The target is a biotin/lipoyl-binding carrier protein from Micrococcaceae, possibly a single domain of it.

Target sequence: MAETIAADMGANVWKILVAPGDKVEEDDVFMILEAMKMEIPVTAEDSGTVLSIDVAEGDVVAPGQALIQFESE

Starting antibody Fv, numbered sequentially along each chain: VH: QVQLQQPGAELVKPGASVKVSCKASGYTGTDYYIYWVKQRPGQGLEWIGRIYVDVSMRNYNQKFKGKATLTVDKSSSTAYMQLSSLTSEDSAVYYCAIGGLDTDSVMAYWGQGTSVTVSS VL: DIVMTQSQKFMSTSVGDRVSVTCKASQNVGSKLAWYQQKPGQSPKALIYSASTRLSGVPDRFTGSGSGTDFTLTISNVQSEDLAEYFCQQGGMSPFTFGAGTKLELK

The predicted pose of the binder on its target:
């Protein structure tokens, strides 16, 4: 099932740890966001494949903004 | 000056496992990737996978999933690749390489390579 | 998987010449393309990343160009120490993949 992984809150995109085509497992880290001086990992809830990455490191994101297109298994 | 130290050679039997080390020096912190690459004579270069040292996030070429397992010991700055269920197809030179974030997955500095020979 | 094609396996040149090594990706990789030099008995050495950015210490006679699917490594004023094999590598899509290499021969 294709799905959009979105930001839960406003944040800066600090580190992107995956590339399109990567297969991930539950709890793997897609990226690390930064908000209010805290590092916030964005993790996979299910195994699947990264289809595309909608943001770049250094971007500022709003709540609900798309981060990753993901195909869960 | 970034340096990656690997053992020069490993001689192993079919069906066994081998764990190849890659010790990083000249780089401070944990904010980097260690990449692993296989090179057989006449077969070119194959990316095996990478591990982001800070949080141990791993990404594999699916061709090597189940064959290779990547780990890192942050306290000794040493990455490891374990190859399991060895066959003659696994005989190759294996490189580790270091890459930073935001370099489009370039493998900037390479170890000298470990020659793994699987001999019956 | 993205196939990286280096159509010429061997290229002959002379000191002082200008040569171009080409690399074609089977799919668009944007600018996520690296070039490596490998001399006999040695590990690869990175030259270029992001299609055109030289790594520190790489002579400016090495230039990278291209985007999308077609990429070129140009060596101006070829020196005898440039005798090596050159590989391209895409970083746009996992698994990351390499070209088969182009051997530069001086003659």
């Amino acid at each position: 099932m294709a799905e959009t992984i979105a930001a839960d809150m406003g944040a800066n995109v600090w580190k992107i740890l995956v590339a399109p085509g990567d297969k991930v497992e539950e709890d793997d880290v897609f990226m690390i966001l930064e908000a209010m001086k805290m590092e916030i990992p964005v993790t996979a809830e299910d195994s699947g494949t990264v289809l595309s990455i909608d943001v770049a490191e250094g971007d500022v994101v709003a709540p609900g903004q798309a981060l990753i297109q993901f195909e869960s298994e | 000056q970034v340096q990656l130290q690997q053992p020069g050679a490993e001689l192993v039997k079919p069906g066994a496992s081998v764990k190849v080390s890659c010790k990083a020096s000249g780089y401070t912190g944990t904010d980097y990737y260690i990449y692993w690459v296989k090179q057989r004579p006449g077969q070119g270069l194959e990316w095996i996978g990478r591990i982001y040292v800070d949080v141990s996030m791993r990404n594999y070429n699916q061709k090597f999933k189940g064959k290779a397992t990547l780990t890192v010991d942050k306290s000794s700055s040493t990455a490891y690749m374990q190859l399991s269920s060895l066959t003659s197809e696994d005989s190759a030179v294996y490189y580790c390489a270091i890459g930073g974030l935001d370099t489009d997955s370039v493998m900037a500095y390479w170890g000298q390579g470990t020659s793994v020979t699987v001999s019956s | 998987d993205i196939v990286m094609t280096q159509s010429q396996k061997f290229m002959s040149t002379s000191v002082g010449d200008r040569v171009s090594v080409t690399c074609k990706a089977s799919q668009n990789v944007g600018s996520k393309l690296a070039w490596y030099q490998q001399k006999p008995g040695q590990s690869p050495k990175a030259l270029i990343y992001s299609a055109s950015t030289r790594l520190s210490g790489v002579p400016d006679r090495f230039t990278g160009s291209g985007s999308g699917t077609d990429f070129t490594l140009t060596i101006s004023n070829v020196q005898s120490e440039d005798l090596a094999e050159y590989f391209c590598q895409q970083g746009g899509m996992s698994p990351f993949t390499f070209g088969a290499g182009t051997k530069l021969e001086l003659k």

The structures and the effect of every change are inferred from computed models, not measured.

The first step pairs heavy M57F with light S94T, and predicted binding is sharply reduced. In the parent sequence, heavy Met57 in CDR-H2 lies against target Leu17, Asp28 and Val29. Light Ser94 in CDR-L3 makes a backbone-to-backbone hydrogen bond with target Pro20, rests on Gly21 and Asp22, and hydrogen-bonds to Asp22. The variant cannot be placed reliably, and either the rigid ring or the added methyl could be responsible. Both changes are dropped.

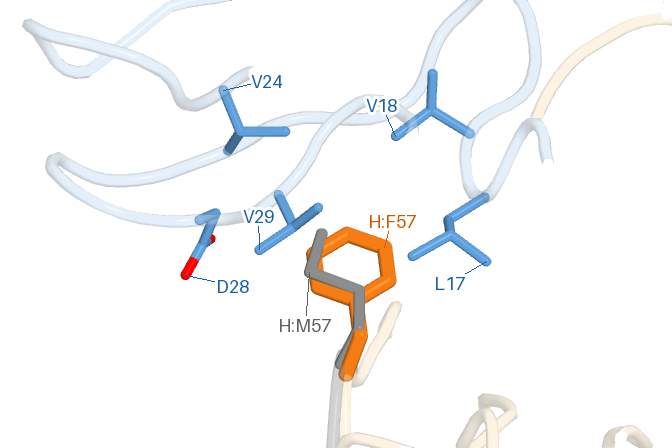
Heavy M57F near target Leu17, Asp28 and Val29, with the old side chain gray, the new one orange and target residues blue. The close-ups each come from a single predicted structure, whose polar contacts are dashed; a bond that most other predictions lack is treated as absent in the text.

With light S94P, predicted affinity falls steeply and the model settles on no clear complex. Proline has neither a backbone NH nor a hydroxyl, so it probably cannot reproduce serine's hydrogen bonding to the target's Pro20–Asp22 stretch. Ser94 stays.

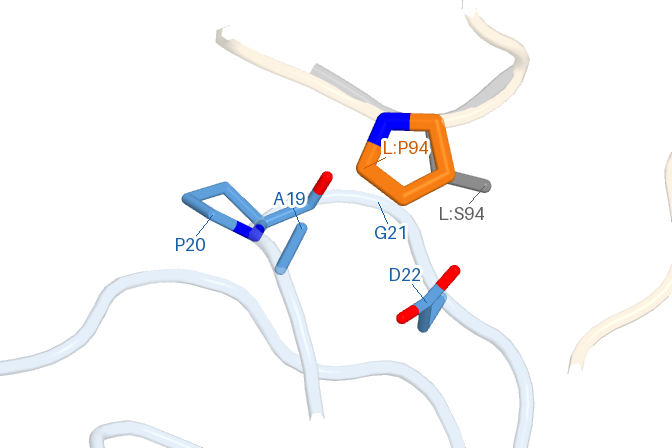
Light S94P laid onto the parent's pose, near target Pro20, Gly21 and Asp22.

Light S94Q is also much less likely to bind, by the model, and its placement is uncertain. Glutamine can form hydrogen bonds, but its amide sits farther from the backbone than serine's hydroxyl. Polarity alone appears insufficient this close to the target, and the change is discarded.

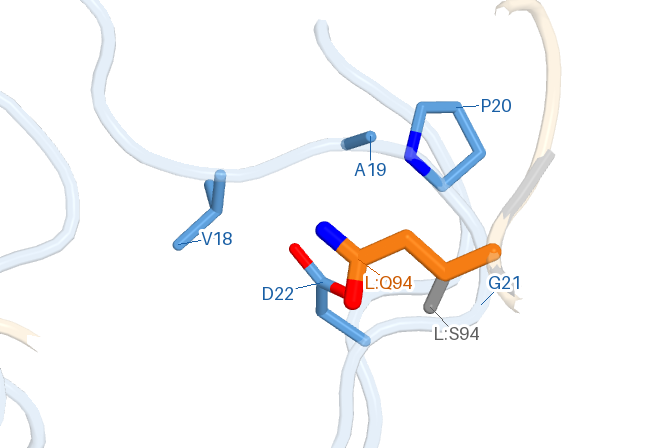
Light S94Q laid onto the parent's pose, near target Ala19, Pro20, Gly21 and Asp22.

The next step, light M93P, reduces predicted binding and is not kept. Met93 in CDR-L3 only grazes target Pro20 and Gly21, and proline grazes Pro20 alone. So small a contact loss explains little; proline may instead constrain the backbone next to Ser94.

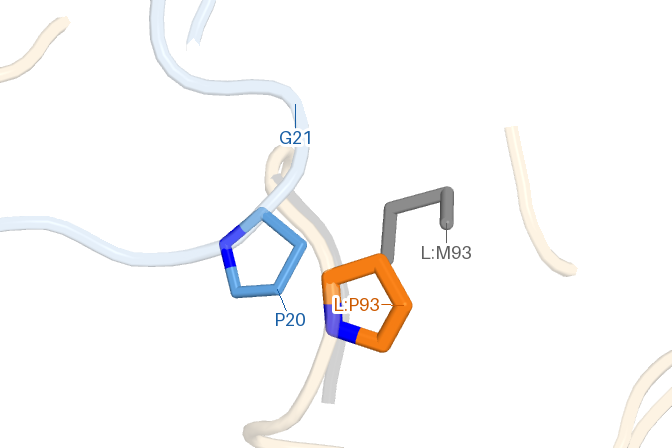
Light M93P beside target Pro20 and Gly21.

Heavy Y52R lowers predicted affinity greatly. Tyr52 in CDR-H2 rests against target Leu17 and hydrogen-bonds to Lys15, whereas the arginine variant has no dependable docking. Losing the flat ring and bringing a positive charge near the lysine are both plausible costs. The parent sequence stands.

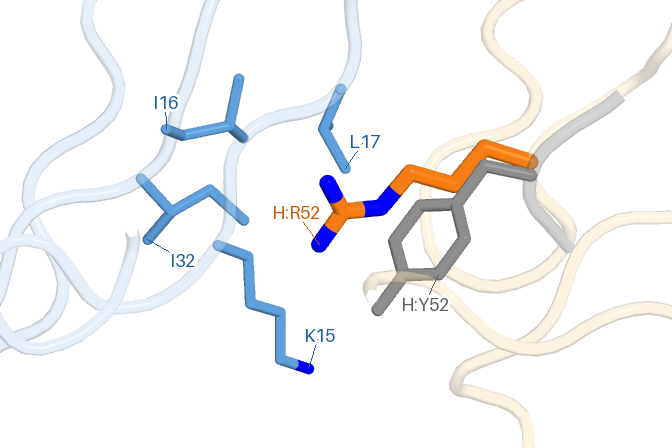
Heavy Y52R laid onto the parent's pose, near target Lys15 and Leu17.

For heavy Y52P, predicted binding is again far weaker, with no trustworthy complex to inspect. Proline adds no charge, so repulsion cannot explain both results at this position. Both changes remove the aromatic side chain that meets target Leu17 and Lys15, and proline may also distort the loop. Tyr52 is retained.

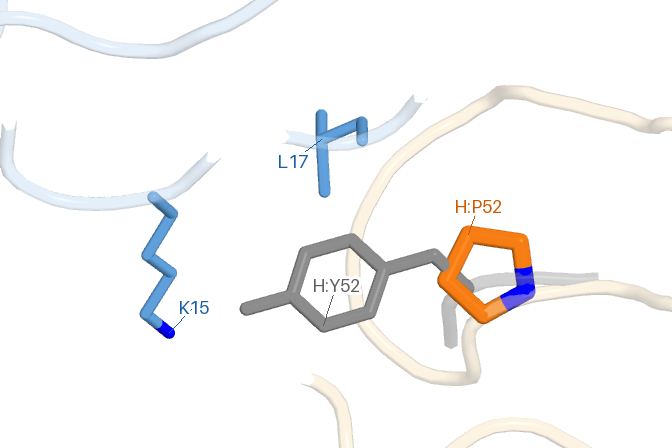
Heavy Y52P near target Lys15 and Leu17.

Heavy R50W/light G92N makes the antibody much less likely to bind, by the model. In the parent, heavy Arg50 in CDR-H2 lightly brushes target Leu17, Val18, Ala19 and Asp22, and light Gly92 in CDR-L3 just reaches Pro20. The variant's position is unresolved, and this step cannot separate the loss of a charge from added bulk at either site. Neither change is kept.

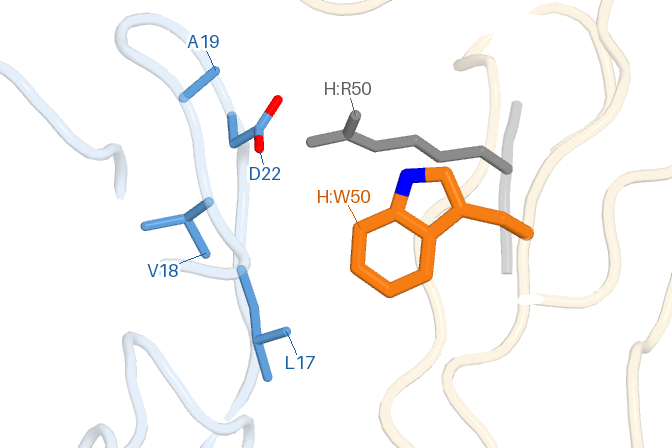
Heavy R50W near target Leu17, Val18, Ala19 and Asp22.

Heavy Y33F improves predicted binding. Tyr33 in CDR-H1 makes only glancing contact with target Ile16 and Leu17, while phenylalanine sits firmly against Leu17. Removing the hydroxyl probably lets the ring approach the leucine without burying a polar group. Phe33 enters the parent sequence.

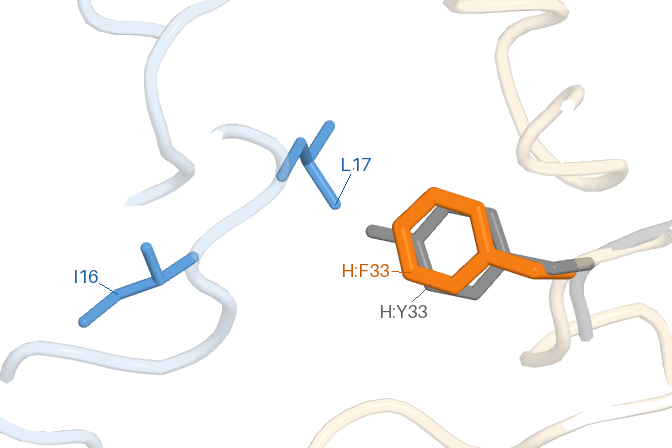
Heavy Y33F beside target Ile16 and Leu17.

Predicted affinity falls a long way with light S94G. Glycine preserves the backbone hydrogen bond to target Pro20 but loses the contacts with Gly21 and Asp22, including the hydrogen bond to Asp22. The backbone bond is therefore apparently not enough. Together with the earlier variants, this points to a need for serine's short hydroxyl side chain, which stays.

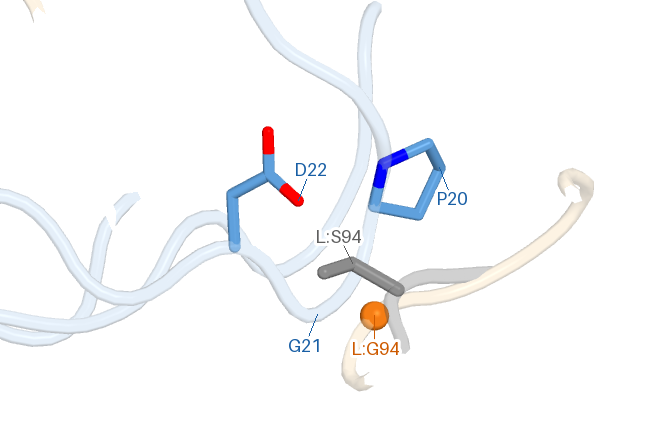
Light S94G beside target Pro20, Gly21 and Asp22.

Heavy R50L strongly reduces predicted binding and leaves the docking uncertain. Arg50 matters more than its faint contacts with target Leu17 through Ala19 and Asp22 suggest. Leucine, like tryptophan earlier, removes a positive charge near Asp22, which may be the shared problem. The change is rejected.

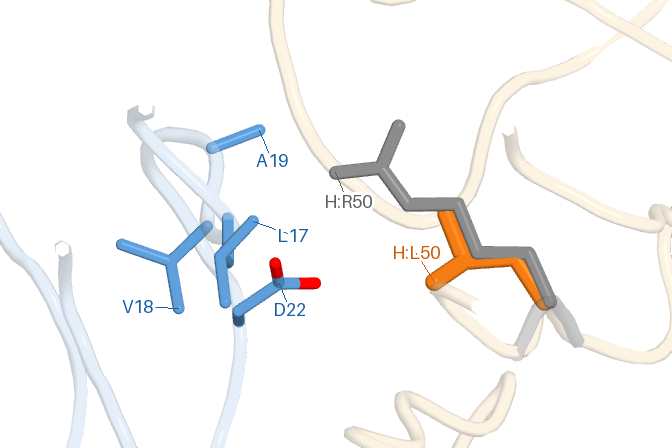
Heavy R50L laid onto the parent's pose, near target Leu17, Val18, Ala19 and Asp22.

Under heavy M57N/light S94E, predicted affinity drops sharply and no reliable complex emerges. Asparagine offers a short polar group where methionine covers target Leu17 and Val29, and glutamate would put a longer, negative side chain beside Asp22. Either could hurt, and both are dropped.

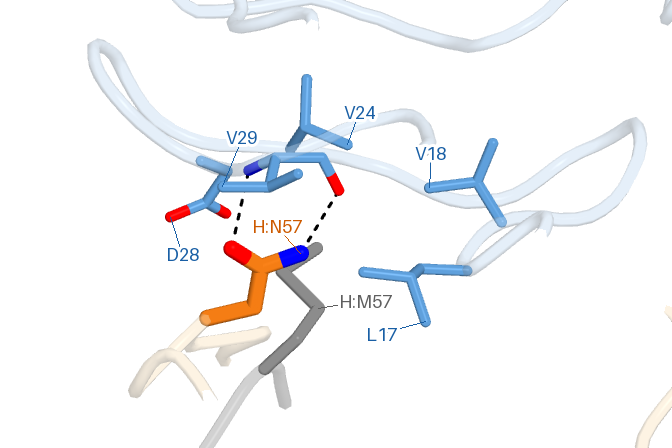
Heavy M57N near target Leu17, Asp28 and Val29.

Heavy V55L is more likely to bind, by the model. Valine at this CDR-H2 position scarcely reaches target Leu17, whereas the longer leucine settles against Val29, plausibly extending the hydrophobic contact alongside heavy Met57. Heavy Tyr52 loses its hydrogen bond to target Lys15, so that bond seems dispensable. Leu55 joins Phe33 in the parent sequence.

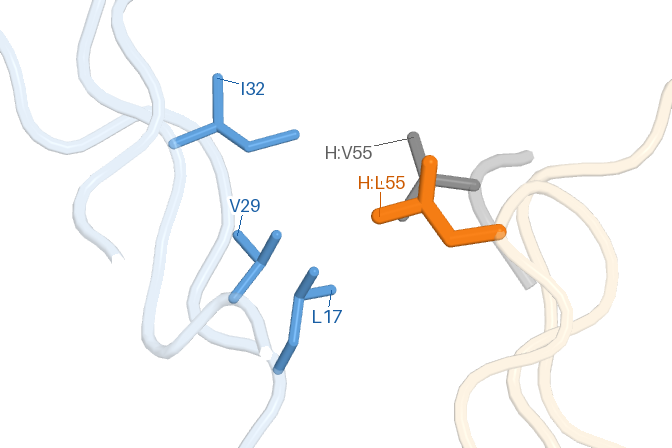
Heavy V55L near target Leu17, Val29 and Ile32.

With heavy Y52D, predicted binding is greatly reduced. Aspartate still touches target Leu17, as tyrosine does. Elsewhere, heavy Asp54 gains a salt bridge to target Lys15 and heavy Leu55 reaches Ile32, while heavy Asp31 loses its close packing with Lys15. These shifts do not readily explain so large a fall. As with arginine and proline, the missing aromatic surface beside Leu17 is the likeliest cause, and Tyr52 stays.

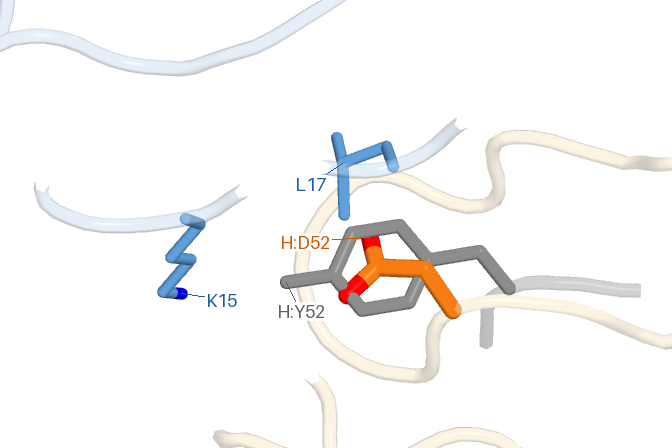
Heavy Y52D beside target Lys15 and Leu17.

Light M93Y leaves predicted binding essentially unchanged. Tyrosine lies against target Pro20, where methionine only skims Pro20 and Gly21, but the closer contact brings no clear benefit. The position appears to tolerate a large side chain better than it does proline. The parent keeps Met93.

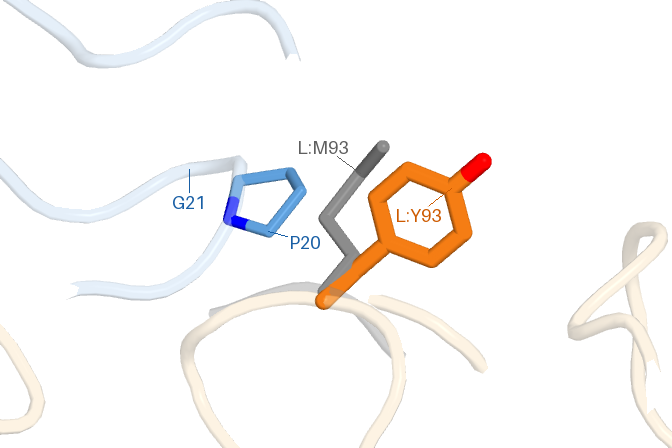
Light M93Y beside target Pro20 and Gly21.

Predicted affinity falls with heavy M57V. Valine retains methionine's contacts with target Leu17 and Val29 but not with Asp28, and heavy Leu55 shifts from target Val29 to Ile32. A long, flexible side chain probably fills this site better than a short, branched one. That would also fit the phenylalanine and asparagine results, although both came with a second change. Met57 remains.

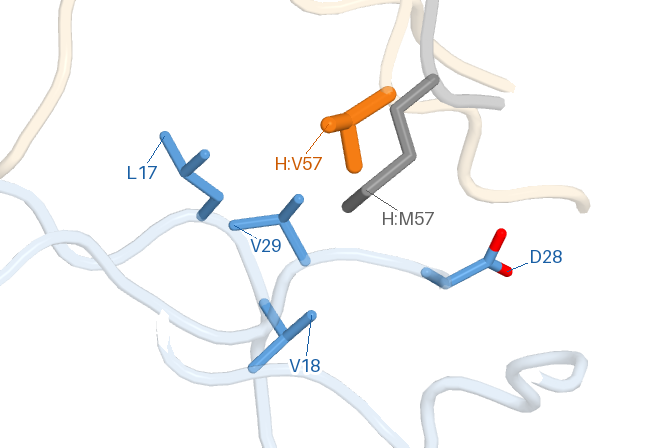
Heavy M57V near target Leu17, Asp28 and Val29.

Heavy D31M is less likely to bind, by the model. Asp31 in CDR-H1 lies against target Lys15 and forms a salt bridge with it; methionine gives up both and meets Trp14 instead. Heavy Leu101 in CDR-H3 also loses contact with target Lys15 and Leu17. A new hydrogen bond from heavy Arg50 to the Leu17 backbone and new contact between heavy Tyr52 and Lys15 apparently do not compensate. Asp31 is kept.

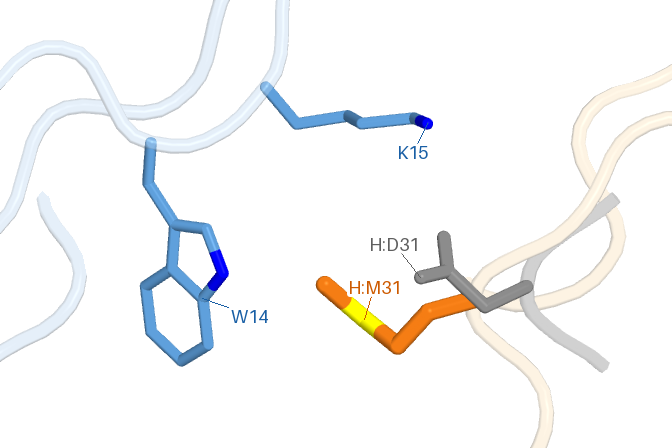
Heavy D31M beside target Trp14 and Lys15.

Predicted affinity rises with heavy V106A/light G92Y. Heavy position 106 in CDR-H3 has no consistent target contact as valine or alanine. Light Tyr92 lies against target Pro20, which glycine hardly reaches, and light Met93 now closes on Pro20 too. Heavy Asp102 no longer sits close to the like-charged target Glu57, while heavy framework Lys65 loses its salt bridge to Glu25. An aromatic ring against proline and reduced repulsion are both plausible gains, but neither change is tested alone. Both are carried forward.

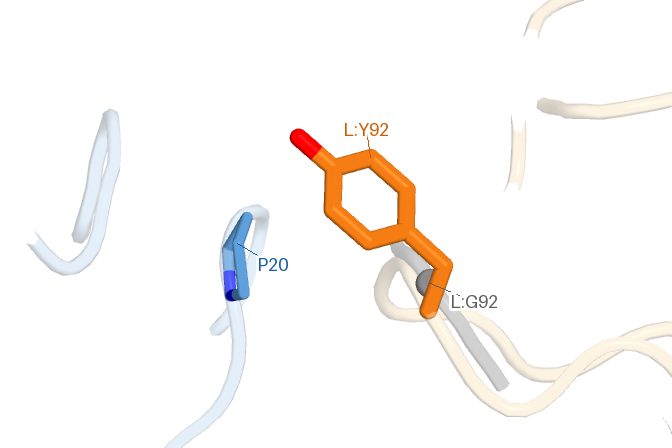
Light G92Y beside target Pro20.

The best design combines heavy Y33F/V55L/V106A with light G92Y. Its interface is modelled with confidence, and its predicted binding is far better than that of the starting sequence.

Final sequence: VH: QVQLQQPGAELVKPGASVKVSCKASGYTGTDYFIYWVKQRPGQGLEWIGRIYVDLSMRNYNQKFKGKATLTVDKSSSTAYMQLSSLTSEDSAVYYCAIGGLDTDSAMAYWGQGTSVTVSS VL: DIVMTQSQKFMSTSVGDRVSVTCKASQNVGSKLAWYQQKPGQSPKALIYSASTRLSGVPDRFTGSGSGTDFTLTISNVQSEDLAEYFCQQGYMSPFTFGAGTKLELK

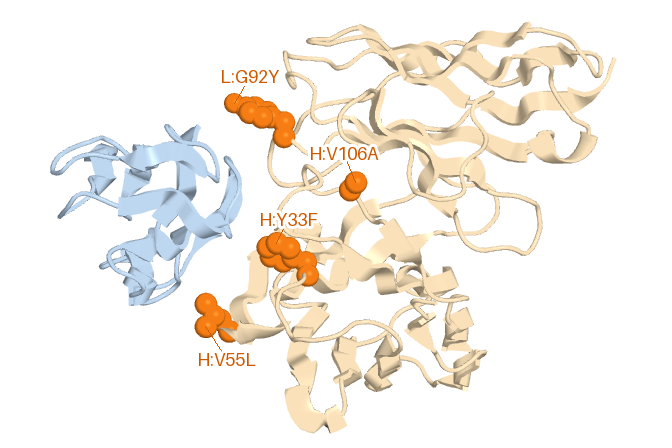
The whole final complex, with the target pale blue, the antibody pale orange and side chains that differ from the start as orange spheres.

For this target, the predictions favor hydrophobic cover over Leu17 and Val29. Heavy Phe33, Tyr52, Met57 and Leu101 meet Leu17, and heavy Leu55 and Met57 meet Val29. The preferred side chains are a ring without a hydroxyl at 33, tyrosine at 52, leucine over valine at 55, and long, flexible methionine at 57.

Around that patch, they favor complementary charges: heavy Asp31 for target Lys15, and heavy Arg50 for target Asp22, with which it forms a salt bridge in the final model. At the target's Pro20–Asp22 stretch, light Ser94 is preferred over every replacement tried, probably for its small size and hydrogen bonding. Light Tyr92 and Met93 cover Pro20, though the tyrosine's benefit is seen only together with heavy Ala106. Light Phe96 on target Ala19, heavy Asn59 on Asp22 and heavy Gln62 on Lys23 complete the interface but are untested.

The predictions argue against replacing light Ser94, putting a charge or proline at heavy 52, exchanging heavy Asp31 or Arg50 for a hydrophobic residue, shortening heavy Met57, or placing proline at light 93.